Side-chain changes in a nanobody against a Leptospira wolffii protein

The starting design was a nanobody modelled with all three CDR loops against the DUF3293 domain-containing protein of Leptospira wolffii. Every structure and every effect on binding described here was computed, not measured.

Target sequence: MNLDLDSDSLRRAYLRTEYITYKPSFSIRVGRTHPGLDEFLSSKGVYSWVFLTAWNPGSILLTLEENKIRNSELIRELGNFESIEGEGKAEDWKEESFLVFGIDLRNALELAKKFGQNAIVFGTYAKPAELVFVSK

Starting design: QGQLVESGGGLVQPGGSLRLSCADAGDTIGTVATAWYRQAPGKERELVARIRYSGSPKYADFVKGRFTISRDNAKSTLYLQMNSLKPEDTAMYYCARPQPPRPDPYYWGQGTRVTVSA

Co-folded model of the target and the binder:
């Protein structure tokens, strides 16, 4: 019972979240298409992306310093995948994040699992952004 | 880490003032909203004031300009300045913050007691 309610409440929280980038500026929401982002992907010759963070693994609130260190580690793990800085945000919280280009879903999920994340937002060219939960 | 420690409570006469503090060793105050709640004996906890991570405050209707929420990001500290205190303000006062991505308060301090009586 409680696990089902926790899953539903977590899904609803992610569905309300705005995922933004700073430069260039995009605004992404689960379940929507994003023509401006699609044009950007095409200009780079890539067709997939993930929005992910290393902050607050398992939804456990860490210090800002700990979260900064974790995102530095995530950037190193991304290797040659191009990314731009952003954040996932809602009215009462934000988490610094990255929009990563050209990464397939399998690699994205492996990184998310390594950094203890509950879910990622994944997309492909011209298709709705998808909330994908990380298996434990 | 990320513990919330309230202080500044005490006994005060009606019309008096107190300043509550909430220390956050985790330096998370700029990335999550923080709020003051209170709980009077026999009642449920109720929101007093909330400050968004951007610095924008919100107040419960009963505050009516008497309280001011503020923060000092450099010190990772949330404040509640309480003026014109009334006996009905007697309660345990808690600071709280959400567990992202959920908006509801999840992490709570131990509270600081405020007693307003003649």
């Amino acid at each position: 019972m409680n696990l089902d309610l926790d899953s539903d409440s977590l899904r609803r929280a992610y569905l309300r979240t705005e995922y933004i980038t700073y430069k260039p500026s995009f605004s992404i929401r689960v379940g929507r298409t994003h023509p401006g982002l699609d044009e950007f992907l095409s200009s780079k010759g890539v067709y997939s992306w993930v929005f992910l963070t290393a902050w607050n693994p398992g939804s456990i609130l860490l210090t800002l310093e700990e979260n900064k260190i974790r995102n530095s580690e995530l950037i190193r793990e991304l290797g040659n995948f191009e990314s731009i800085e952003g954040e996932g945000k809602a009215e009462d919280w934000k988490e610094e994040s990255f929009l990563v280009f050209g990464i397939d879903l399998r690699n994205a999920l492996e990184l998310a699992k390594k950094f203890g994340q509950n879910a990622i937002v994944f997309g492909t060219y011209a298709k709705p952004a998808e909330l994908v939960f990380v298996s434990k | 880490q990320g513990q919330l420690v309230e202080s500044g409570g005490g006994l005060v006469q009606p019309g008096g003032s107190l300043r509550l503090s909430c220390a956050d060793a985790g330096d998370t105050i700029g990335t999550v909203a923080t709020a003051w709640y209170r709980q009077a004996p026999g009642k449920e906890r109720e929101l007093v004031a909330r400050i968004r991570y951007s610095g924008s405050p919100k107040y419960a209707d009963f505050v009516k300009g008497r309280f001011t929420i503020s923060r000092d990001n450099a010190k990772s500290t949330l404040y509640l300045q309480m003026n014109s205190l009334k006996p009905e303000d007697t309660a345990m006062y808690y600071c709280a913050r959400p567990q992202p991505p959920r908006p509801d308060p999840y992490y709570w301090g131990q509270g600081t007691r405020v007693t307003v009586s003649a």

Numbering runs sequentially along each chain, not by an antibody scheme. In CDR1, Thr31 and Ala33 made backbone hydrogen bonds with target Lys94 and Asp92, while Thr28 and Val32 leaned on target Leu61. In CDR2, Arg50 and Arg52 formed salt bridges with target Asp92 and Glu91, and Tyr53 lay across target Asp92 to Lys94. CDR3 stretched from the target's Ser59 and Leu61 loop, over its Trp93, to a helix.

1. The first mutant was p.Pro101Tyr, in CDR3. The proline had touched target Leu10, Ala13, Tyr14 and Trp93, with a backbone hydrogen bond to Trp93. With this change, the binder ended up with far better predicted binding and became the current lead. Tyrosine covered target Ala13, Tyr14, Thr17 and Trp93 and hydrogen-bonded to target Tyr19. Its ring probably filled the space beside the helix more fully, with the hydroxyl anchoring it.

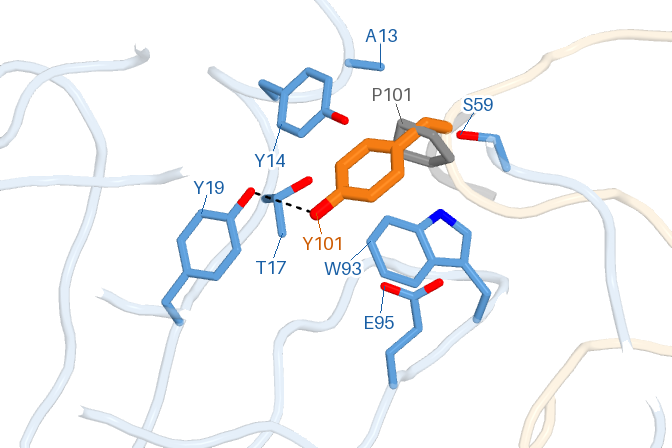
The p.Pro101Tyr change, old side chain gray and new orange, with target residues including Tyr14, Tyr19 and Trp93 in blue. Dashes in these pictures mark polar contacts in a single prediction; the description keeps to bonds found in a majority of the models.

2. The mutant p.Tyr53Trp/p.Tyr101Val altered the ring lying over target Asp92 to Lys94 and the ring reaching target Tyr19. In this model, the pair appeared to leave the binder worse at binding. Tryptophan added contact with target Lys89, but valine reached only target Tyr14 and Trp93. Lost coverage may explain the result, although neither change was tested alone.

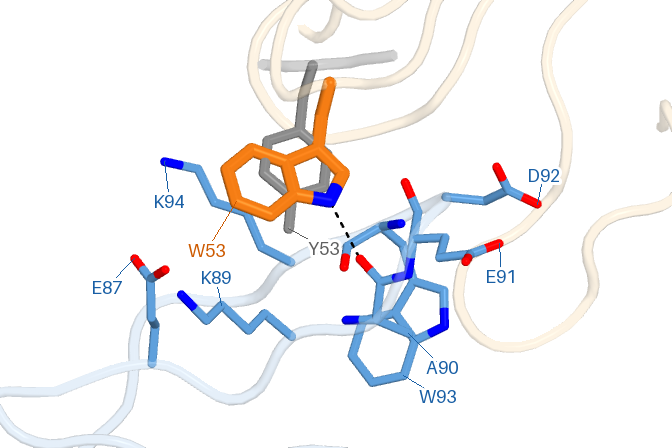
The p.Tyr53Trp change beside target Lys89, Asp92, Trp93 and Lys94.

3. In CDR1, p.Ala33Ser replaced the alanine resting against target Asp92. It seemed to leave predicted affinity higher, and this mutant became the current lead. Serine kept the backbone pairing and added hydrogen bonds to that aspartate's backbone and side chain. These may have helped, though the comparison did not show that they were required.

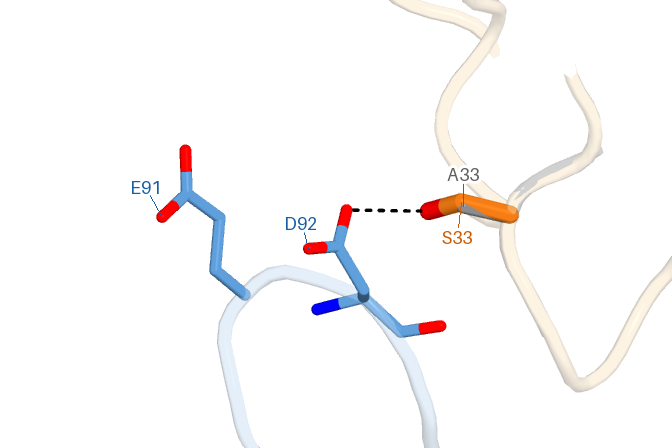
The p.Ala33Ser change beside target Glu91 and Asp92.

4. Next door, p.Val32Lys replaced a valine touching target Leu61 and Trp93. The computed effect on binding was strongly unfavorable. Lysine found no lasting partner, and neighboring CDR1 residues lost their hold on target Leu61 and Leu64. A long, charged side chain probably suited this hydrophobic patch poorly.

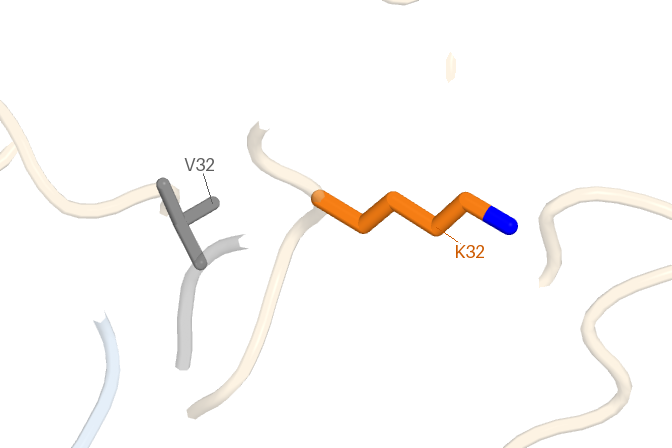
The p.Val32Lys change, with the old binder overlaid on the new pose and no target residue near enough to draw.

5. The mutant p.Pro100Gly/p.Tyr106Gly replaced a proline nestled among target Asn56, Leu61, Trp93 and Glu95, and a tyrosine without consistent target contact. The binder ended up with worse predicted binding. Neither glycine engaged the target, the pose moved, and binder Tyr101 slipped off target Tyr14 and Thr17. Together, the glycines may have made CDR3 too flexible.

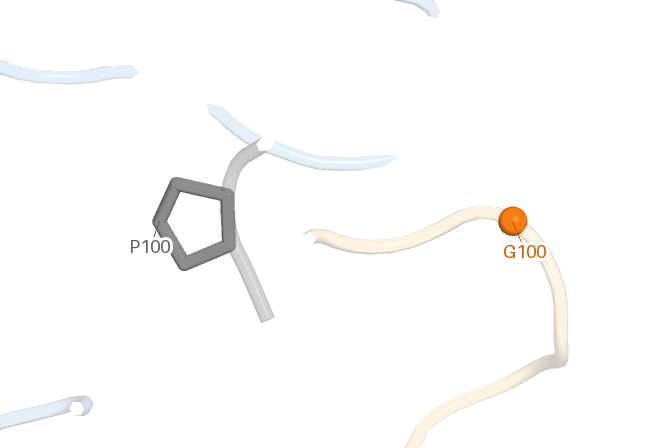
The p.Pro100Gly change, with the old binder overlaid on the new pose and no target residue within drawing range.

6. The changes p.Pro57Thr/p.Pro105Tyr replaced prolines in CDR2 and CDR3, neither in lasting contact with the target. In this model, they appeared to improve binding, and both were carried into the current lead. Neither new residue engaged the target. Binder Arg52 gained a salt bridge to target Asp92, while binder Arg50 lost its bridges. The contacts did not clearly explain the gain.

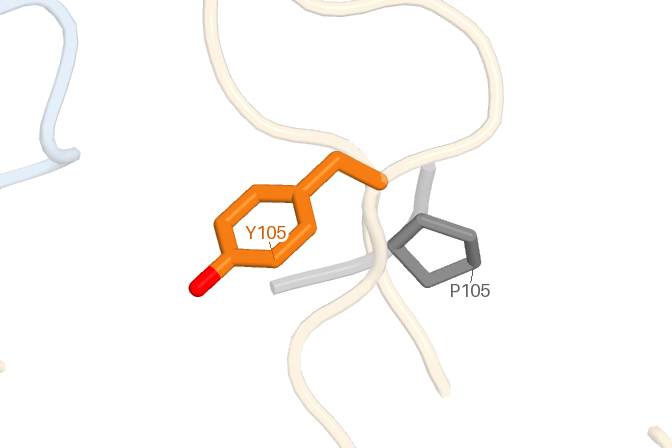
The p.Pro105Tyr change, with no target residue near enough to draw.

7. The change p.Ser33Met removed the hydroxyl bonded to target Asp92. It seemed to leave predicted affinity about where it was, and the current lead kept serine. Methionine retained the backbone pairing and lay against the aspartate. The serine's extra hydrogen bonds were apparently dispensable, perhaps because a longer neutral side chain compensated through packing.

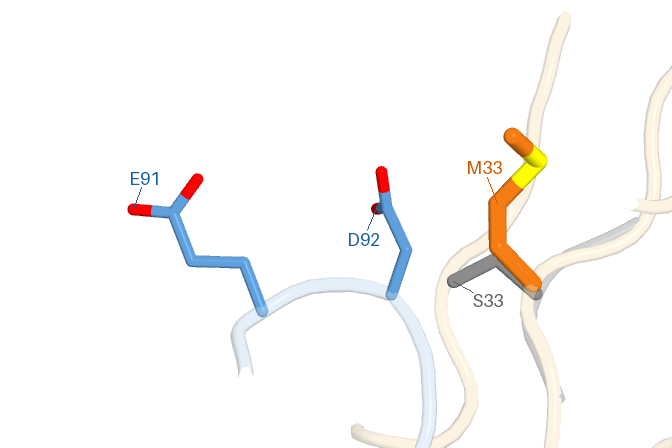
The p.Ser33Met change beside target Glu91 and Asp92.

8. The mutant p.Thr31Glu/p.Ser33Tyr altered the threonine against target Trp55 and Lys94 and the serine against target Asp92. The prediction was strongly unfavorable. The binder could not be placed reliably, so no new contacts could be read. Added charge or bulk may have disrupted CDR1's backbone pairing.

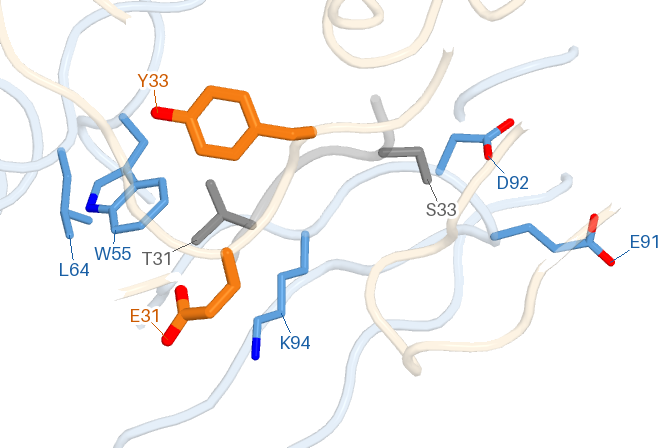
The p.Thr31Glu/p.Ser33Tyr mutant overlaid on the earlier pose, near target Trp55, Asp92 and Lys94.

9. In p.Ser33Lys/p.Arg52Phe, the same serine changed along with the arginine bridging target Glu91 and Asp92. Predicted binding ended up far worse. Lysine kept the backbone pairing but formed no salt bridge, and phenylalanine merely rested against target Glu91. Lost charge pairing was a plausible cause, though this mutant could not separate the changes.

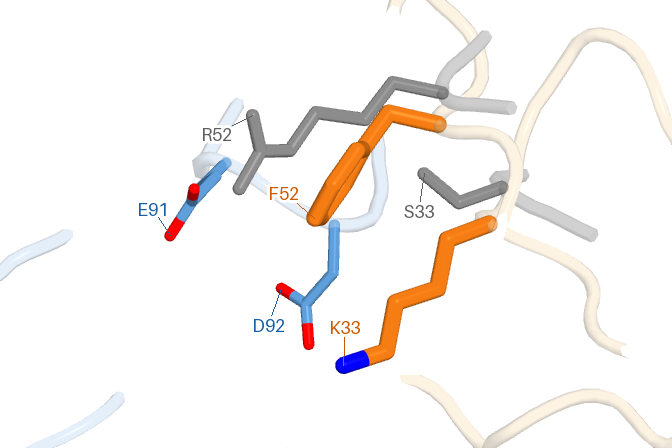
The p.Ser33Lys/p.Arg52Phe changes beside target Glu91 and Asp92.

10. The change p.Pro100Met replaced the proline touching target Asn56, Leu61 and Trp93. In this model, it appeared to leave the binder far worse at binding. Methionine met target Ser59, Trp93 and Glu95, while binder Tyr101 lost target Thr17 and Tyr19. Proline's rigid ring had probably held the loop in a shape that positioned its neighbor.

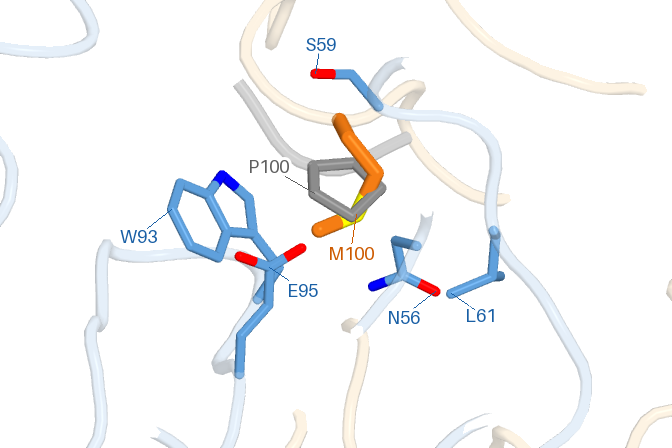
The p.Pro100Met change among target Asn56, Ser59, Leu61, Trp93 and Glu95.

11. The mutant p.Pro100Arg/p.Tyr101Pro changed both that proline and the tyrosine lying against the target helix. It seemed to leave predicted affinity far lower. Arginine formed a salt bridge with target Glu95, but the new proline reached only target Leu10 and Ala13. The charge pair apparently could not make up for the lost fit.

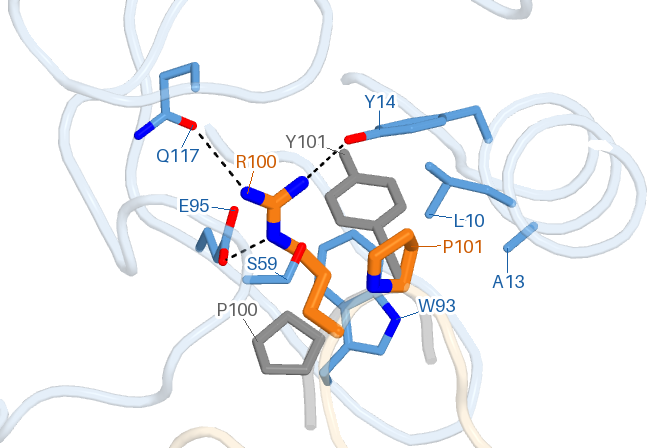
The p.Pro100Arg/p.Tyr101Pro changes near target Leu10, Ala13, Trp93 and Glu95.

12. In p.Tyr101Pro/p.Arg102Leu, that tyrosine changed alongside an arginine bonded to the backbone of target Asn2 and Gly58. The computed effect was unfavorable. Proline regained its starting contacts, and leucine touched target Ser9 and Leu10. Losing the tyrosine probably contributed, given the first mutant, but leucine's own effect remained unknown.

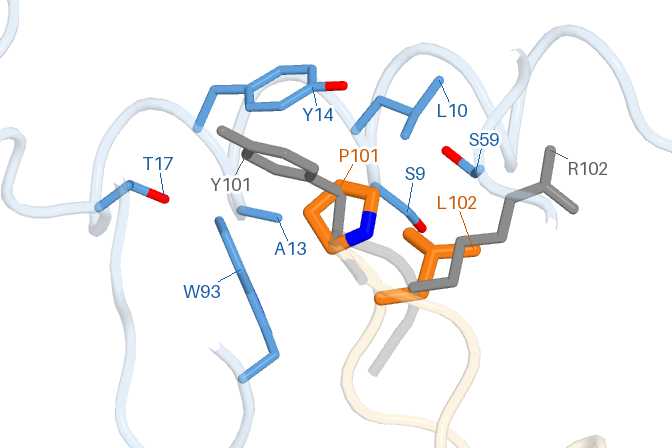
The p.Tyr101Pro/p.Arg102Leu changes near target Ser9, Leu10, Tyr14 and Trp93.

13. On its own, p.Arg52Phe replaced the arginine paired with target Glu91 and Asp92. The binder ended up with far worse predicted binding. Phenylalanine still touched the glutamate, but the salt bridges vanished, suggesting that this acidic loop favored a positive partner. This change alone could therefore have accounted for the ninth mutant's result.

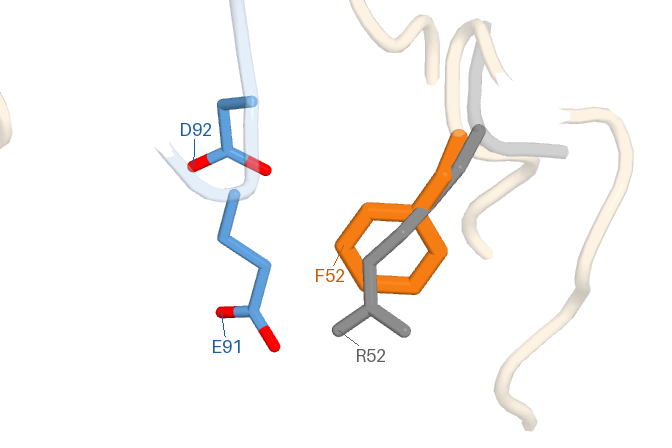
The p.Arg52Phe change beside target Glu91 and Asp92.

14. The mutant p.Thr28Val/p.Pro100Met altered residues that both touched target Leu61. In this model, binding appeared far worse. Both replacements kept that contact, but binder Gln99 and Gly26 lost hydrogen bonds to the target backbone. Methionine alone had already caused a large predicted drop, so valine could not be blamed.

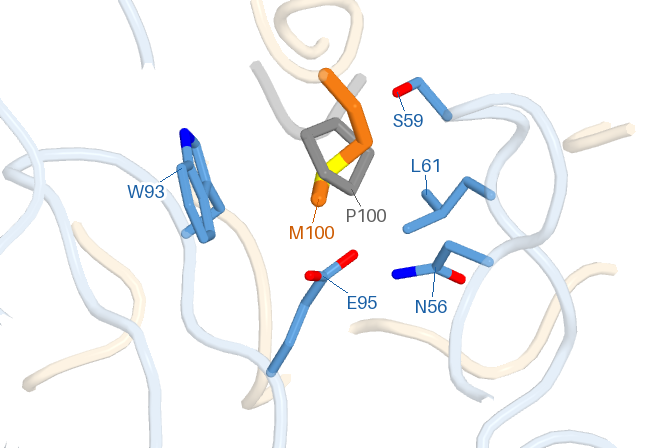
The p.Pro100Met change in this double mutant, among target Ser59, Leu61, Trp93 and Glu95.

15. The change p.Tyr53Glu replaced the tyrosine that spanned target Glu91 to Lys94 and bonded to the backbone of target Ala90. It seemed to leave predicted affinity far lower. Glutamate only grazed target Ala90, Glu91 and Asp92. It lacked the ring's broad surface and was probably repelled by the acidic loop.

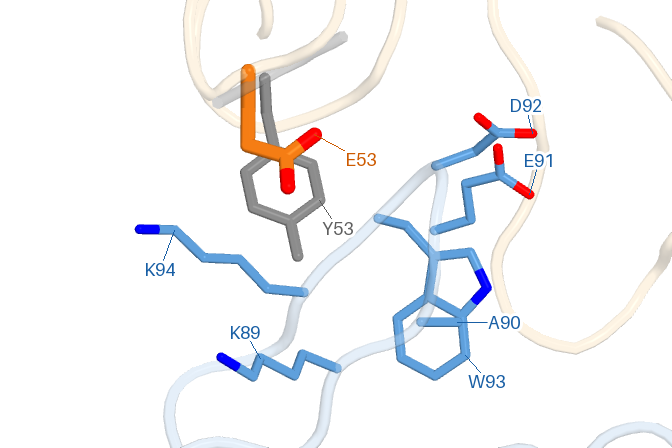
The p.Tyr53Glu change beside target Ala90, Glu91, Asp92 and Trp93.

16. The change p.Ser33Asp replaced the serine hydrogen-bonded to target Asp92. Its predicted effect was strongly unfavorable. The backbone pairing survived, but the extra hydrogen bonds went, as did binder Arg52's bridge to target Asp92. Since methionine had been tolerated without those hydrogen bonds, charge repulsion was the likelier cause.

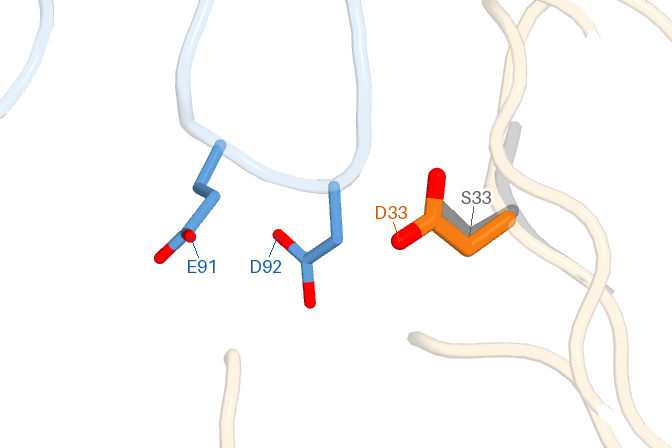
The p.Ser33Asp change beside target Glu91 and Asp92.

The best design overall was the sixth mutant, carrying p.Ala33Ser/p.Pro57Thr/p.Pro101Tyr/p.Pro105Tyr. It was predicted to bind far better than the start, with a confidently modelled interface.

Final design: QGQLVESGGGLVQPGGSLRLSCADAGDTIGTVSTAWYRQAPGKERELVARIRYSGSTKYADFVKGRFTISRDNAKSTLYLQMNSLKPEDTAMYYCARPQPYRPDYYYWGQGTRVTVSA

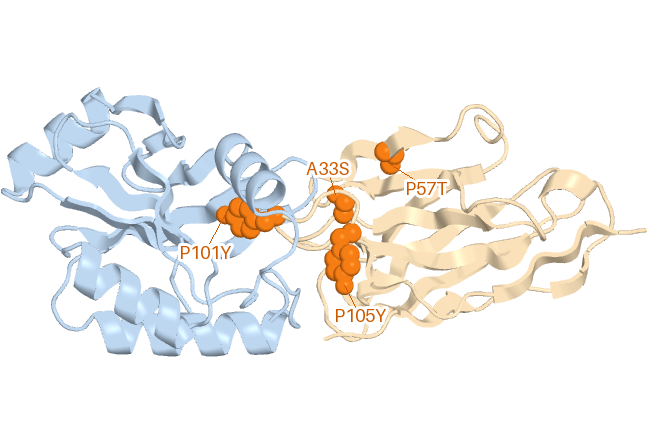
The final complex, target pale blue and binder pale orange, with side chains that differ from the start as orange spheres.

Against this target, the predictions favored a binder with Tyr101 between the target's helix and its Trp93, supported by a rigid Pro100 in the binder loop. At the target's acidic Glu91 and Asp92, they favored the binder's positive Arg52, aromatic Tyr53 and a neutral serine or methionine at position 33. Binder Val32 suited the hydrophobic patch at target Leu61, beside CDR1's backbone pairing with target Asp92 and Lys94. Binder Thr57 and Tyr105 helped as a pair, apparently indirectly. The predictions argued against acids at binder positions 33 and 53, lysine at 32, losing the charge at 52, and giving up Pro100 or Tyr101, even in exchange for new contacts.